Designing an antibody against a peptidase A2 domain-containing protein

The target is a peptidase A2 domain-containing protein from the TACK group, or one domain of it: MKCTLELADEYEYLKEDYVEPYPVVSIRLHRRELKGVIAVNALVDTGFDGALILSRSLGDYISRYVEPDGFEELDAAWIGIPCDVYVVNVQIDGRWFRVKSYLPRAGDLGTIVGRILLNKVYICLRGPERKLYFAKTPPSKSRR

The starting binder is an antibody Fv: VH: DVQLQESGPSLVKPSQTLSLTCSVTGDSIEFLYWSWIRKFPGNRLEYMGYVTGEDSTRYNPSLKSRISITRDTSKNQYYLDLNSVTTEDTATYYCANLYRGYWGQGTLVTVSA VL: DIVLTQSPATLSVTPGNSVSLSCRASQSVGKYLHWYQQKSHESPRLLIKYASKLESGIPSRFRGRGRGTRFRLSINSVETEDFGMYFCQQDVQQPLTFGGGTKLEIK

Predicted structure:
């Protein structure tokens, strides 16, 4: 069975030692104070109900130029993780969205895209091929 | 410049709902953290909670289910509803964005029979 | 809840002299301690973020220091416009909490 959507941009899963390959996408991040656009690879994580978690390195870079916009405790495994919050513009699938991004005050969870962004795009995960694709808007008459 | 202005009744009877509006000009309320803080007689400040992007809220547990903070982005306003008030809820109420240092001028609400 | 204890409750000072206000947290707040000033009939005004970072437009006679559980706000050469209430506030744990305040008044 194949995805019935017309596939567009292709991404390779990332492979690291002792970890099953996992889906990543390229996103672009912008905020006025940064004087440019940052491109990063982000883990696609449908288990995260926010938009974006910042890696330590990305967050440390942003924090040199931008003061936090807020503070939240991010729930993970029954533990609240204290995070600084930065409102940023993120491009995913060629479209820009203004979202909250979470930087843990300690530690490094990596760069992660969650459901706030993933629910705005059509994504096809083709695990056996270790690839993912963005897809175009489904046709109004599509039936399988 | 950003300005915050509280509005609502100055007198509320016990057991009623205290309802206040914060009107924000000079910035959109869509994504930042928009809070309510109150100052009791005797100068004690209490953080009540916030509303932020995606209508996400966080409330001081001391207010339990009595509090609701909502917003209307089309009017650039956010609101406080505090249910079942008593005379102990008499305070000056401020709307604020703590992380940007924006505060309204405050509105005194007296709860009295 | 993290309790912030400010001392003294009232501090009387002659303009031109310097003062130091104390804030103690019931548990570590790291650097996440902020200072506010509130004059009579005015809204609170943010003076210092993150223990020591002076906000734009705040006179350099204000200085914050501290980390963990003990913090101080210093005012060098107090001016008449500085009289009023001073509050500390933490944002390391919800709910956010304020100290009980120090009233700075003319001697």
């Amino acid at each position: 069975m194949k995805c019935t959507l017309e596939l567009a941009d292709e991404y390779e899963y990332l492979k690291e030692d002792y970890v099953e390959p996992y889906p990543v996408v390229s996103i672009r991040l912008h905020r006025r104070e940064l004087k440019g656009v940052i491109a990063v690879n982000a883990l696609v994580d449908t288990g995260f109900d926010g938009a974006l978690i910042l890696s330590r390195s990305l967050g440390d870079y942003i924090s040199r130029y931008v003061e936090p916009d807020g503070f939240e405790e991010l729930d993970a495994a029954w533990i609240g993780i204290p995070c600084d919050v930065y409102v940023v513009n993120v491009q995913i699938d060629g479209r820009w969205f203004r979202v909250k991004s979470y930087l843990p005050r300690a530690g490094d969870l990596g760069t992660i895209v969650g459901r706030i962004l993933l629910n705005k795009v059509y994504i096809c995960l083709r695990g056996p091929e270790r690839k993912l694709y963005f897809a175009k808007t489904p046709p109004s008459k599509s039936r399988r | 410049d950003v300005q915050l202005q509280e509005s609502g009744p100055s007198l509320v009877k016990p057991s009623q709902t205290l309802s206040l509006t914060c009107s924000v000009t000079g910035d959109s309320i869509e994504f930042l953290y928009w809070s309510w803080i109150r100052k009791f007689p005797g100068n004690r400040l209490e953080y009540m909670g916030y509303v932020t992007g995606e209508d996400s809220t966080r409330y001081n547990p001391s207010l339990k289910s009595r509090i609701s903070i909502t917003r209307d982005t089309s009017k650039n306003q956010y609101y406080l509803d505090l249910n079942s008030v008593t005379t102990e809820d008499t305070a000056t109420y401020y709307c604020a964005n703590l992380y940007r240092g924006y505060w309204g001028q405050g509105t005194l609400v007296t709860v009295s029979a | 809840d993290i309790v912030l204890t400010q001392s003294p409750a009232t501090l009387s000072v002659t303009p031109g002299n310097s003062v130091s206000l104390s804030c103690r947290a019931s548990q570590s707040v790291g650097k996440y301690l902020h200072w506010y000033q509130q004059k009579s009939h005015e809204s609170p005004r943010l003076l210092i973020k993150y223990a020591s970072k002076l906000e734009s437009g705040i006179p350099s006679r204000f200085r914050g220091r501290g980390r963990g559980t003990r913090f101080r706000l210093s005012i060098n050469s107090v001016e008449t416009e500085d009289f009023g209430m001073y509050f500390c506030q933490q944002d390391v744990q919800q709910p956010l909490t304020f100290g009980g305040g120090t009233k700075l008044e003319i001697k």

Heavy- and light-chain residues carry the prefixes H: and L:, target residues have no prefix, and numbering is sequential along each chain. Every structure and every change in binding here is a computed prediction, unconfirmed by measurement.

The site includes an acidic stretch from Glu67 to Glu73, strands bearing Val85, Val87 and Arg98 to Lys100, the loop residue Arg105 and the helix residue Ile116. At the start, H:Tyr33 and H:Tyr99 lie along the acidic stretch, flanked by salt bridges from H:Arg58 to Glu73, H:Arg100 to Asp69, and L:Lys49 and L:Lys53 to Glu67. Each candidate is made from the best design so far, called the parent, and compared with it.

1. Problem: If we introduce H:E54L/L:Y50I, should we expect the binder to improve? Solution: No, expect a decline. In the parent, H:Glu54 rests against Ile116 and L:Tyr50 against Pro68, but the candidate cannot be placed reliably on the target. Aromatic rings stack well on proline, so losing the tyrosine may matter, although the two replacements cannot be judged separately. The starting design remains the parent.

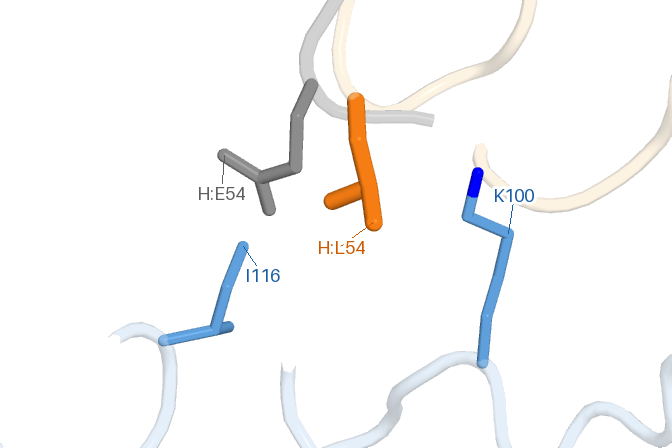
H:E54L is overlaid on the parent's pose, with the old side chain gray, the new one orange, and target Lys100 and Ile116 blue. Each close-up shows one of several predicted models, with close polar atoms joined by dashes; some don't hold up in repeat predictions, and the text doesn't count them.

2. Problem: Would L:V92W help or hurt the interaction with the target? Solution: Neither, really, according to the prediction. L:Val92 in CDR-L3 only grazes Phe71, Glu73 and Arg105, while tryptophan settles against Arg105. That arginine already has L:Tyr32 and L:Asp91 as partners, so another may add little. Valine stays.

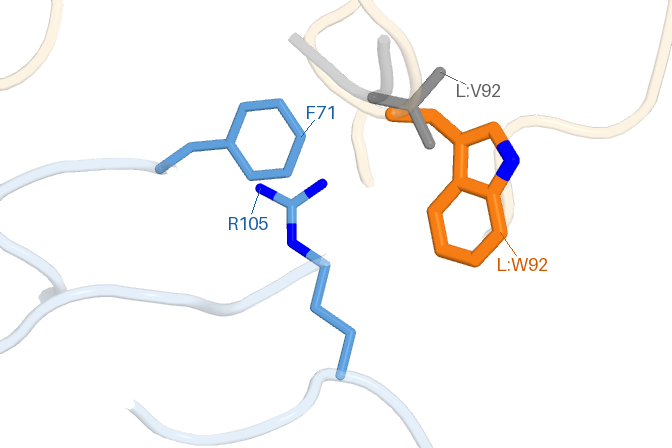
L:V92W is shown with target Phe71 and Arg105.

3. Problem: What effect does H:F31L/L:L96Y have on affinity for the target? Solution: Predicted affinity decreases sharply. The parent's H:Phe31 lies on Val87 and Arg98, and L:Leu96 has no consistent target contact. The candidate's binding position is uncertain, so its contacts cannot tell us whether the smaller CDR-H1 residue or the larger CDR-L3 residue is responsible. The pair is dropped.

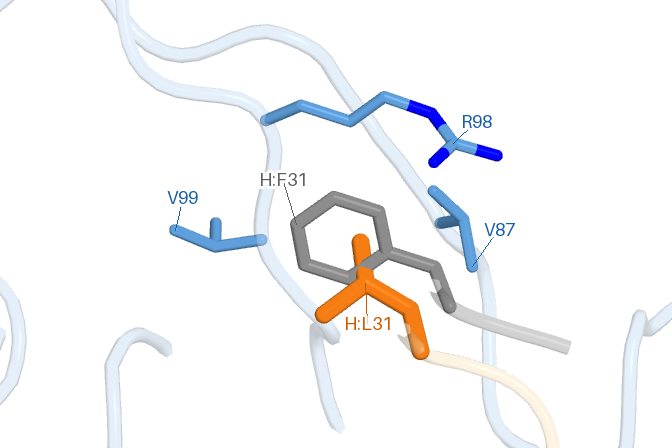
H:F31L is shown with target Val87, Arg98 and Val99.

4. Problem: Could you describe briefly how H:Y99K fares compared with the parent? Solution: It is predicted to fare far worse. H:Tyr99 in CDR-H3 covers Asp69, Gly70 and Phe71, and with lysine no dependable arrangement of the complex emerges. A positive charge might seem suited to this acidic stretch, but glycine leaves the backbone exposed, and a flat ring probably covers it better than a flexible chain. Tyrosine stays.

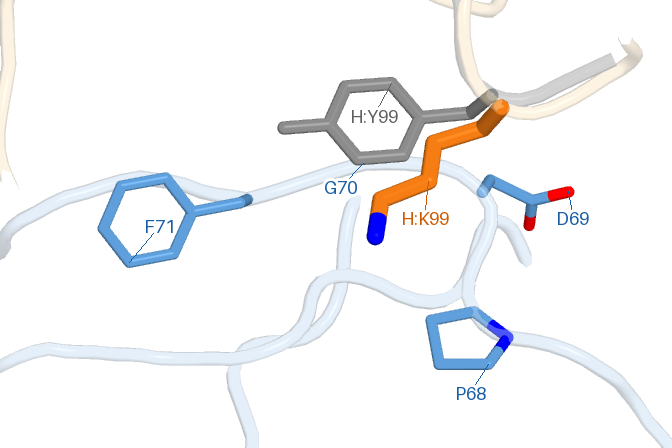
H:Y99K is shown with target Pro68, Asp69, Gly70 and Phe71.

5. Problem: H:F31L/L:Q94Y, good idea or bad idea for binding? Solution: Good idea, predicted affinity rises. H:Leu31 keeps the phenylalanine's contacts with Val87 and Arg98 and also reaches Val99 and Lys100. Where L:Gln94 only brushes Phe71 and Glu73, tyrosine sits against Phe71 and hydrogen-bonds to its backbone. Either replacement could supply the gain, and both enter the new parent. Since candidate 3 also has H:Leu31, suspicion there shifts toward L:L96Y.

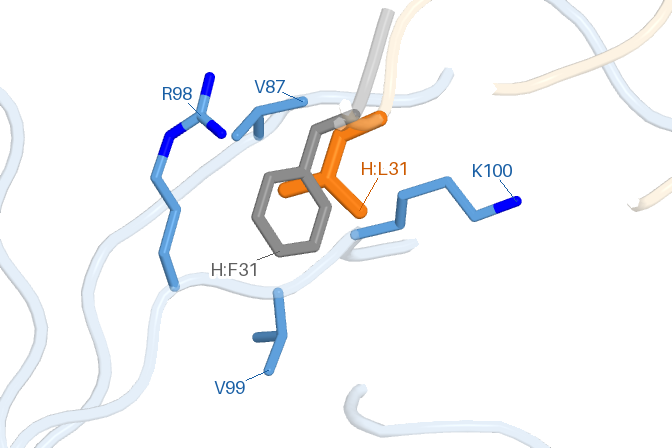
H:F31L is shown with target Val87, Arg98, Val99 and Lys100.

6. Problem: May I ask whether L:D91F is bad news for binding? Solution: No, the prediction is neither good nor bad. Phenylalanine keeps the backbone hydrogen bond to Arg105 but gives up the aspartate's salt bridge to it, and the bridge from H:Arg58 to Glu73 also disappears. These charge pairs may contribute little, or something unseen in the contacts may offset their loss. The parent is unchanged.

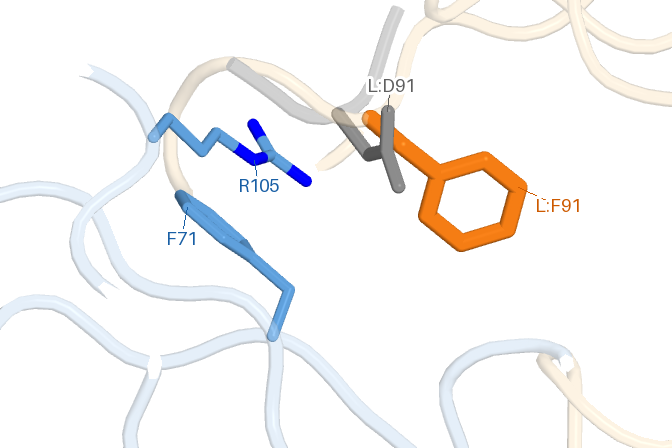
L:D91F is shown with target Phe71 and Arg105.

7. Problem: If we introduce H:L31K/H:R100F, should we expect improvement? Solution: No, expect a steep decline. The candidate has no trustworthy placement, so we must reason from the parent. Lysine would bring positive charge to where H:Leu31 meets Val87, Arg98, Val99 and Lys100. Replacing H:Arg100 removes a like charge near Arg31, but also the salt bridge to Asp69. Either replacement could be costly, and neither is kept.

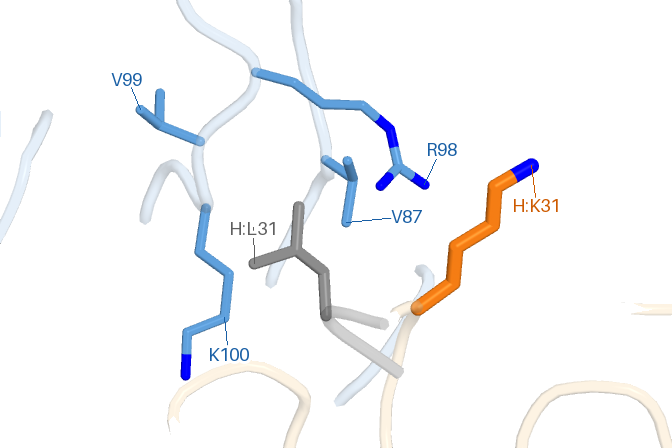
H:L31K is overlaid on the parent's pose beside target Val87, Arg98, Val99 and Lys100.

8. Problem: Would H:Y33N help or hurt the interaction? Solution: It is predicted to hurt. H:Tyr33 in CDR-H1 spans Gly70, Glu72, Val85 and Lys100 and hydrogen-bonds to Glu72. Asparagine still touches Glu72 and bonds to the Phe71 backbone, while H:Glu54 now sits near the similarly charged Glu72. The new bond apparently cannot replace the ring's broad coverage, so the parent stands.

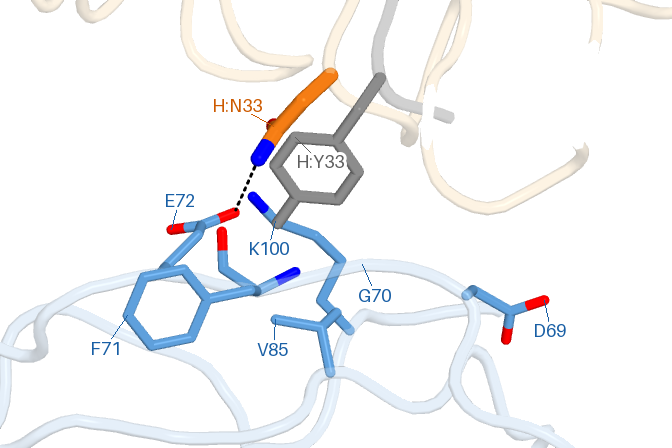
H:Y33N is shown with target Gly70, Phe71, Glu72, Val85 and Lys100.

9. Problem: What effect does L:L96W have on affinity? Solution: Computed affinity decreases. L:Leu96 scarcely reaches Phe71, whereas tryptophan presses against it, but L:Tyr94 loses its hydrogen bond to that residue's backbone. A large ring here may crowd its neighbour, and poor tolerance of bulk would also fit candidate 3. Leucine stays.

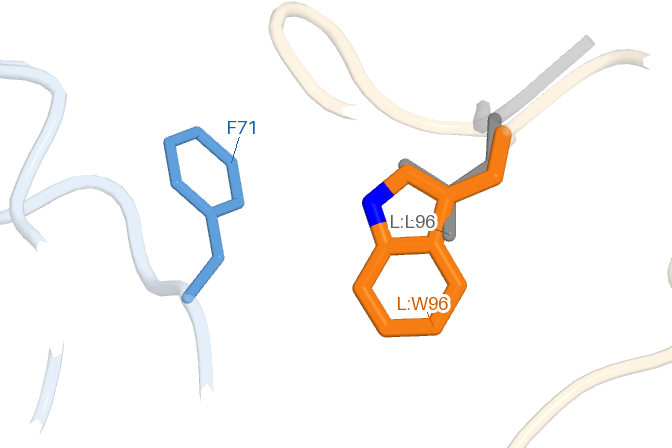
L:L96W is shown with target Phe71.

10. Problem: How does H:Y33T fare compared with the parent? Solution: It fares worse in the prediction. Threonine keeps the contact and hydrogen bond with Glu72 but loses Gly70, Val85 and Lys100. Elsewhere, H:Tyr50 bonds to the Glu73 backbone, H:Thr52 meets Glu72, and H:Arg100 no longer lies near Arg31, though H:Glu54 again approaches Glu72. Both small replacements suggest that the tyrosine's reach matters, and it is retained.

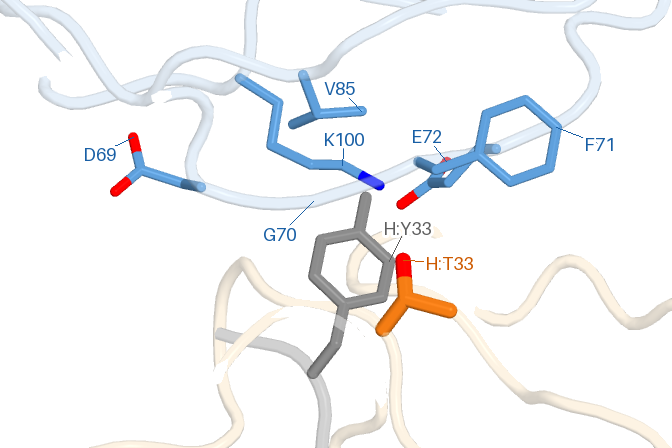
H:Y33T is shown with target Gly70, Glu72, Val85 and Lys100.

11. Problem: H:L31F/L:Y32Q, good idea or bad idea? Solution: Bad idea; modelled binding drops. The restored phenylalanine touches Val87 and Arg98 but misses Val99 and Lys100. In CDR-L1, glutamine merely skims Asp84 and Arg105 where tyrosine lies against the arginine, and L:Asp91 loses its salt bridge. Candidate 6 tolerates losing that bridge, so lost packing at either replaced position seems the likelier cause. The parent stands.

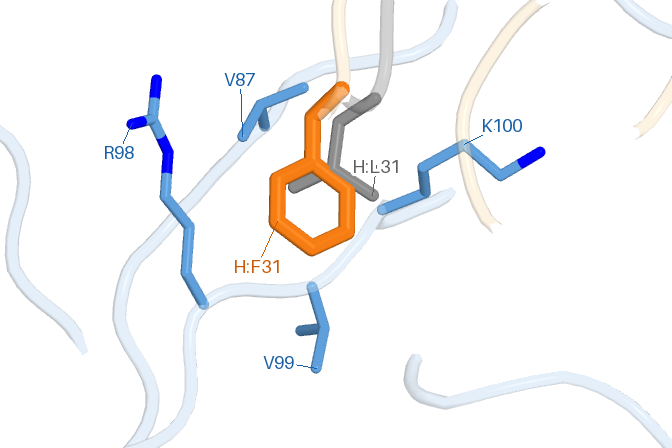
H:L31F is shown with target Val87, Arg98, Val99 and Lys100.

12. Problem: If we introduce H:E30D, should we expect the binder to improve? Solution: Yes, improvement is expected. H:Glu30 in CDR-H1 hardly meets Arg98, while aspartate forms a salt bridge with it. The charge is unchanged, so the shorter, less flexible side chain probably positions its carboxylate better. This candidate becomes the parent.

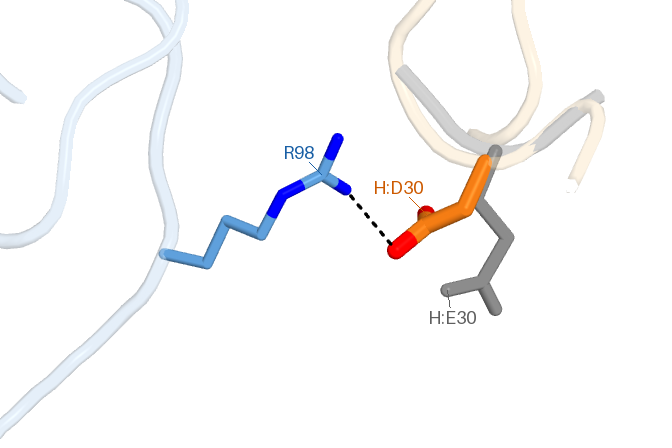
H:E30D is shown with target Arg98.

13. Problem: Would L:V92N help or hurt the interaction? Solution: It is predicted to help. Like valine, asparagine makes only glancing contact with Phe71, Glu73 and Arg105, so the contacts do not explain the gain. A small polar residue may simply suit these charged surroundings. The replacement is carried forward.

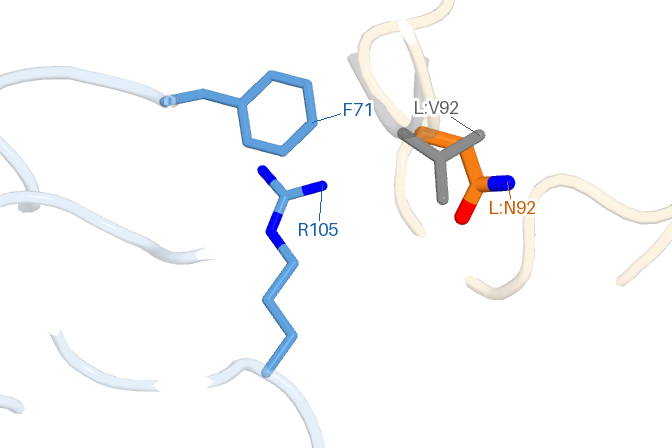
L:V92N is shown with target Phe71 and Arg105.

14. Problem: What effect does H:T52S have on affinity? Solution: Predicted affinity increases. H:Thr52 is only marginally in touch with Glu72 and Lys100, whereas serine hydrogen-bonds to Lys100. H:Gly53 adds a bond to that lysine through its own backbone, and H:Glu54 now lies against the lysine and bonds to the target backbone there. Removing a methyl group plausibly lets CDR-H2 settle closer. This is the new parent.

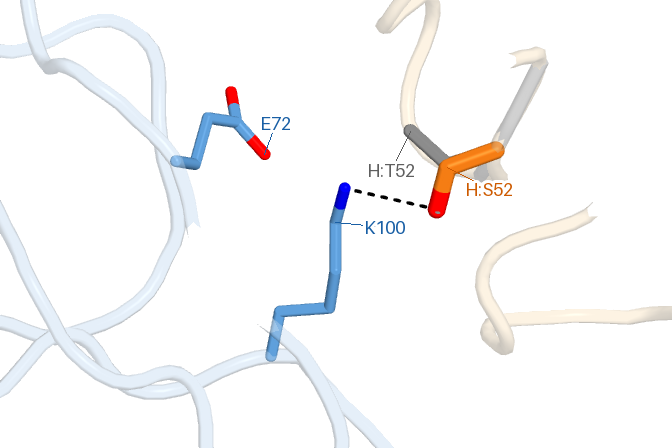
H:T52S is shown with target Glu72 and Lys100.

15. Problem: Could you say how H:Y50I fares compared with the parent? Solution: It is expected to fare worse. H:Tyr50 only grazes Glu72, and isoleucine makes no lasting target contact. Yet H:Glu54 and H:Arg58 lose their bonds to the backbones of Lys100 and Glu73, respectively, and L:Leu96 loses the contact it now has with Phe71. The ring probably supports the residues around it, and it stays.

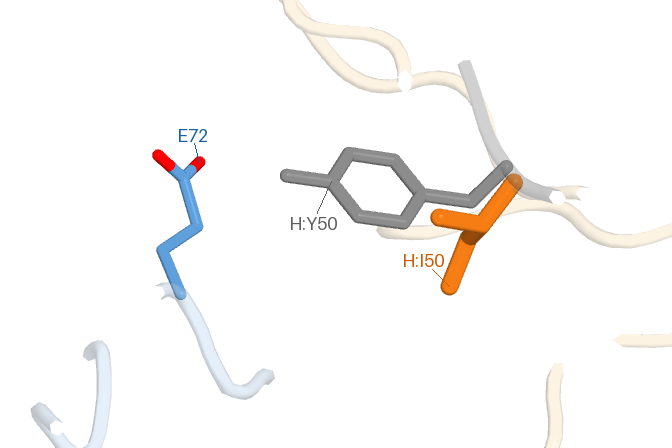
H:Y50I is shown with target Glu72.

16. Problem: H:E54W, good idea or bad idea for binding? Solution: Bad idea; predicted binding drops. Tryptophan lies on Val87 and Lys100 but lacks the glutamate's Ile116 contact and its bond to the Lys100 backbone. H:Leu31 loses Val87 and Val99, and H:Tyr33 gains contact with Asp69 but loses a hydrogen bond to Lys100. The broad double ring seems to intrude on the leucine's patch. The parent is kept.

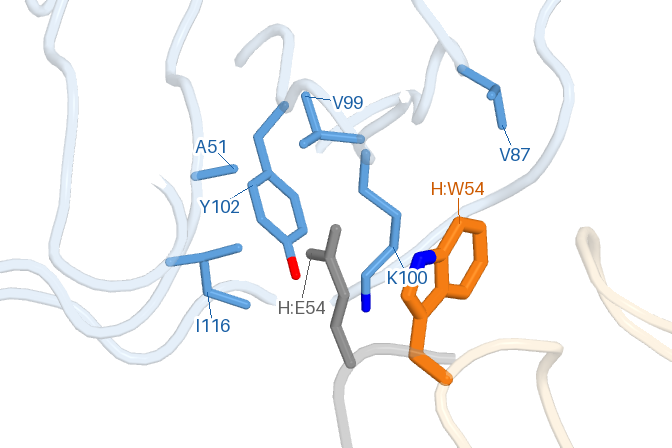
H:E54W is shown with target Val87, Val99, Lys100 and Ile116.

17. Problem: May I ask whether H:E54Y is bad news for binding? Solution: No, it is predicted to be neither good nor bad. Tyrosine preserves the glutamate's bond to the Lys100 backbone and its contacts with Lys100 and Ile116. This suggests that those interactions matter more here than negative charge, and that a ring is acceptable if it keeps them. Glutamate stays.

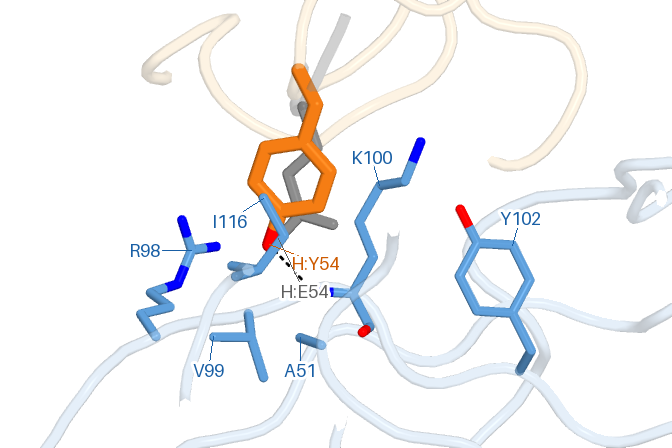
H:E54Y is shown with target Lys100, Tyr102 and Ile116.

The best design overall is candidate 14, which carries H:E30D/H:F31L/H:T52S/L:V92N/L:Q94Y. It is predicted to bind far better than the start, and its interface is modelled with confidence.

Its sequence is: VH: DVQLQESGPSLVKPSQTLSLTCSVTGDSIDLLYWSWIRKFPGNRLEYMGYVSGEDSTRYNPSLKSRISITRDTSKNQYYLDLNSVTTEDTATYYCANLYRGYWGQGTLVTVSA VL: DIVLTQSPATLSVTPGNSVSLSCRASQSVGKYLHWYQQKSHESPRLLIKYASKLESGIPSRFRGRGRGTRFRLSINSVETEDFGMYFCQQDNQYPLTFGGGTKLEIK

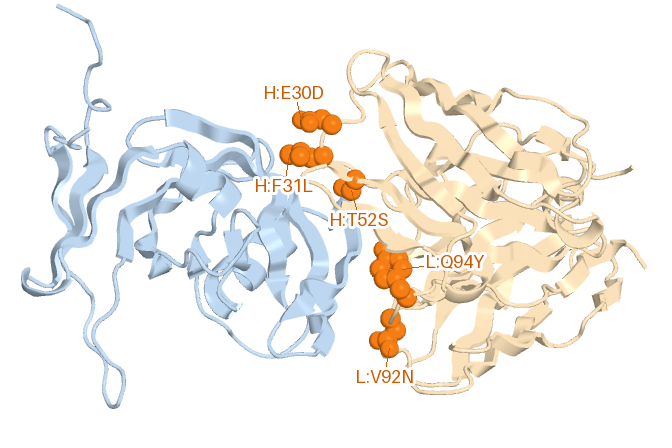
The whole final complex shows the target in pale blue and the binder in pale orange, with side chains that differ from the start as orange spheres.

What does this target want from a binder? Along Asp69 to Glu73, the predictions favor aromatic coverage from H:Tyr33 and H:Tyr99, joined by L:Tyr94, whose benefit is seen only together with H:Leu31. Basic residues meet Glu67, Asp69 and Glu73, and L:Tyr50 and L:Tyr32 cover Pro68 and Arg105, although none of these binder residues is tested alone.

Around Val87 and Arg98 to Lys100, the predictions favor modest side chains that fit closely: leucine at H:31, serine at H:52, and at H:54 a residue able to bond to the Lys100 backbone, such as glutamate or tyrosine. They also favor aspartate at H:30, though its bridge to Arg98 is not among the final model's main contacts, and asparagine at L:92, for reasons that remain unclear.

The predictions argue against shrinking H:Tyr33, putting lysine at H:99, and placing tryptophan at H:54 or L:96, where new contacts come at the expense of existing ones. They also favor keeping the ring of H:Tyr50, which appears to support the interface while scarcely touching the target.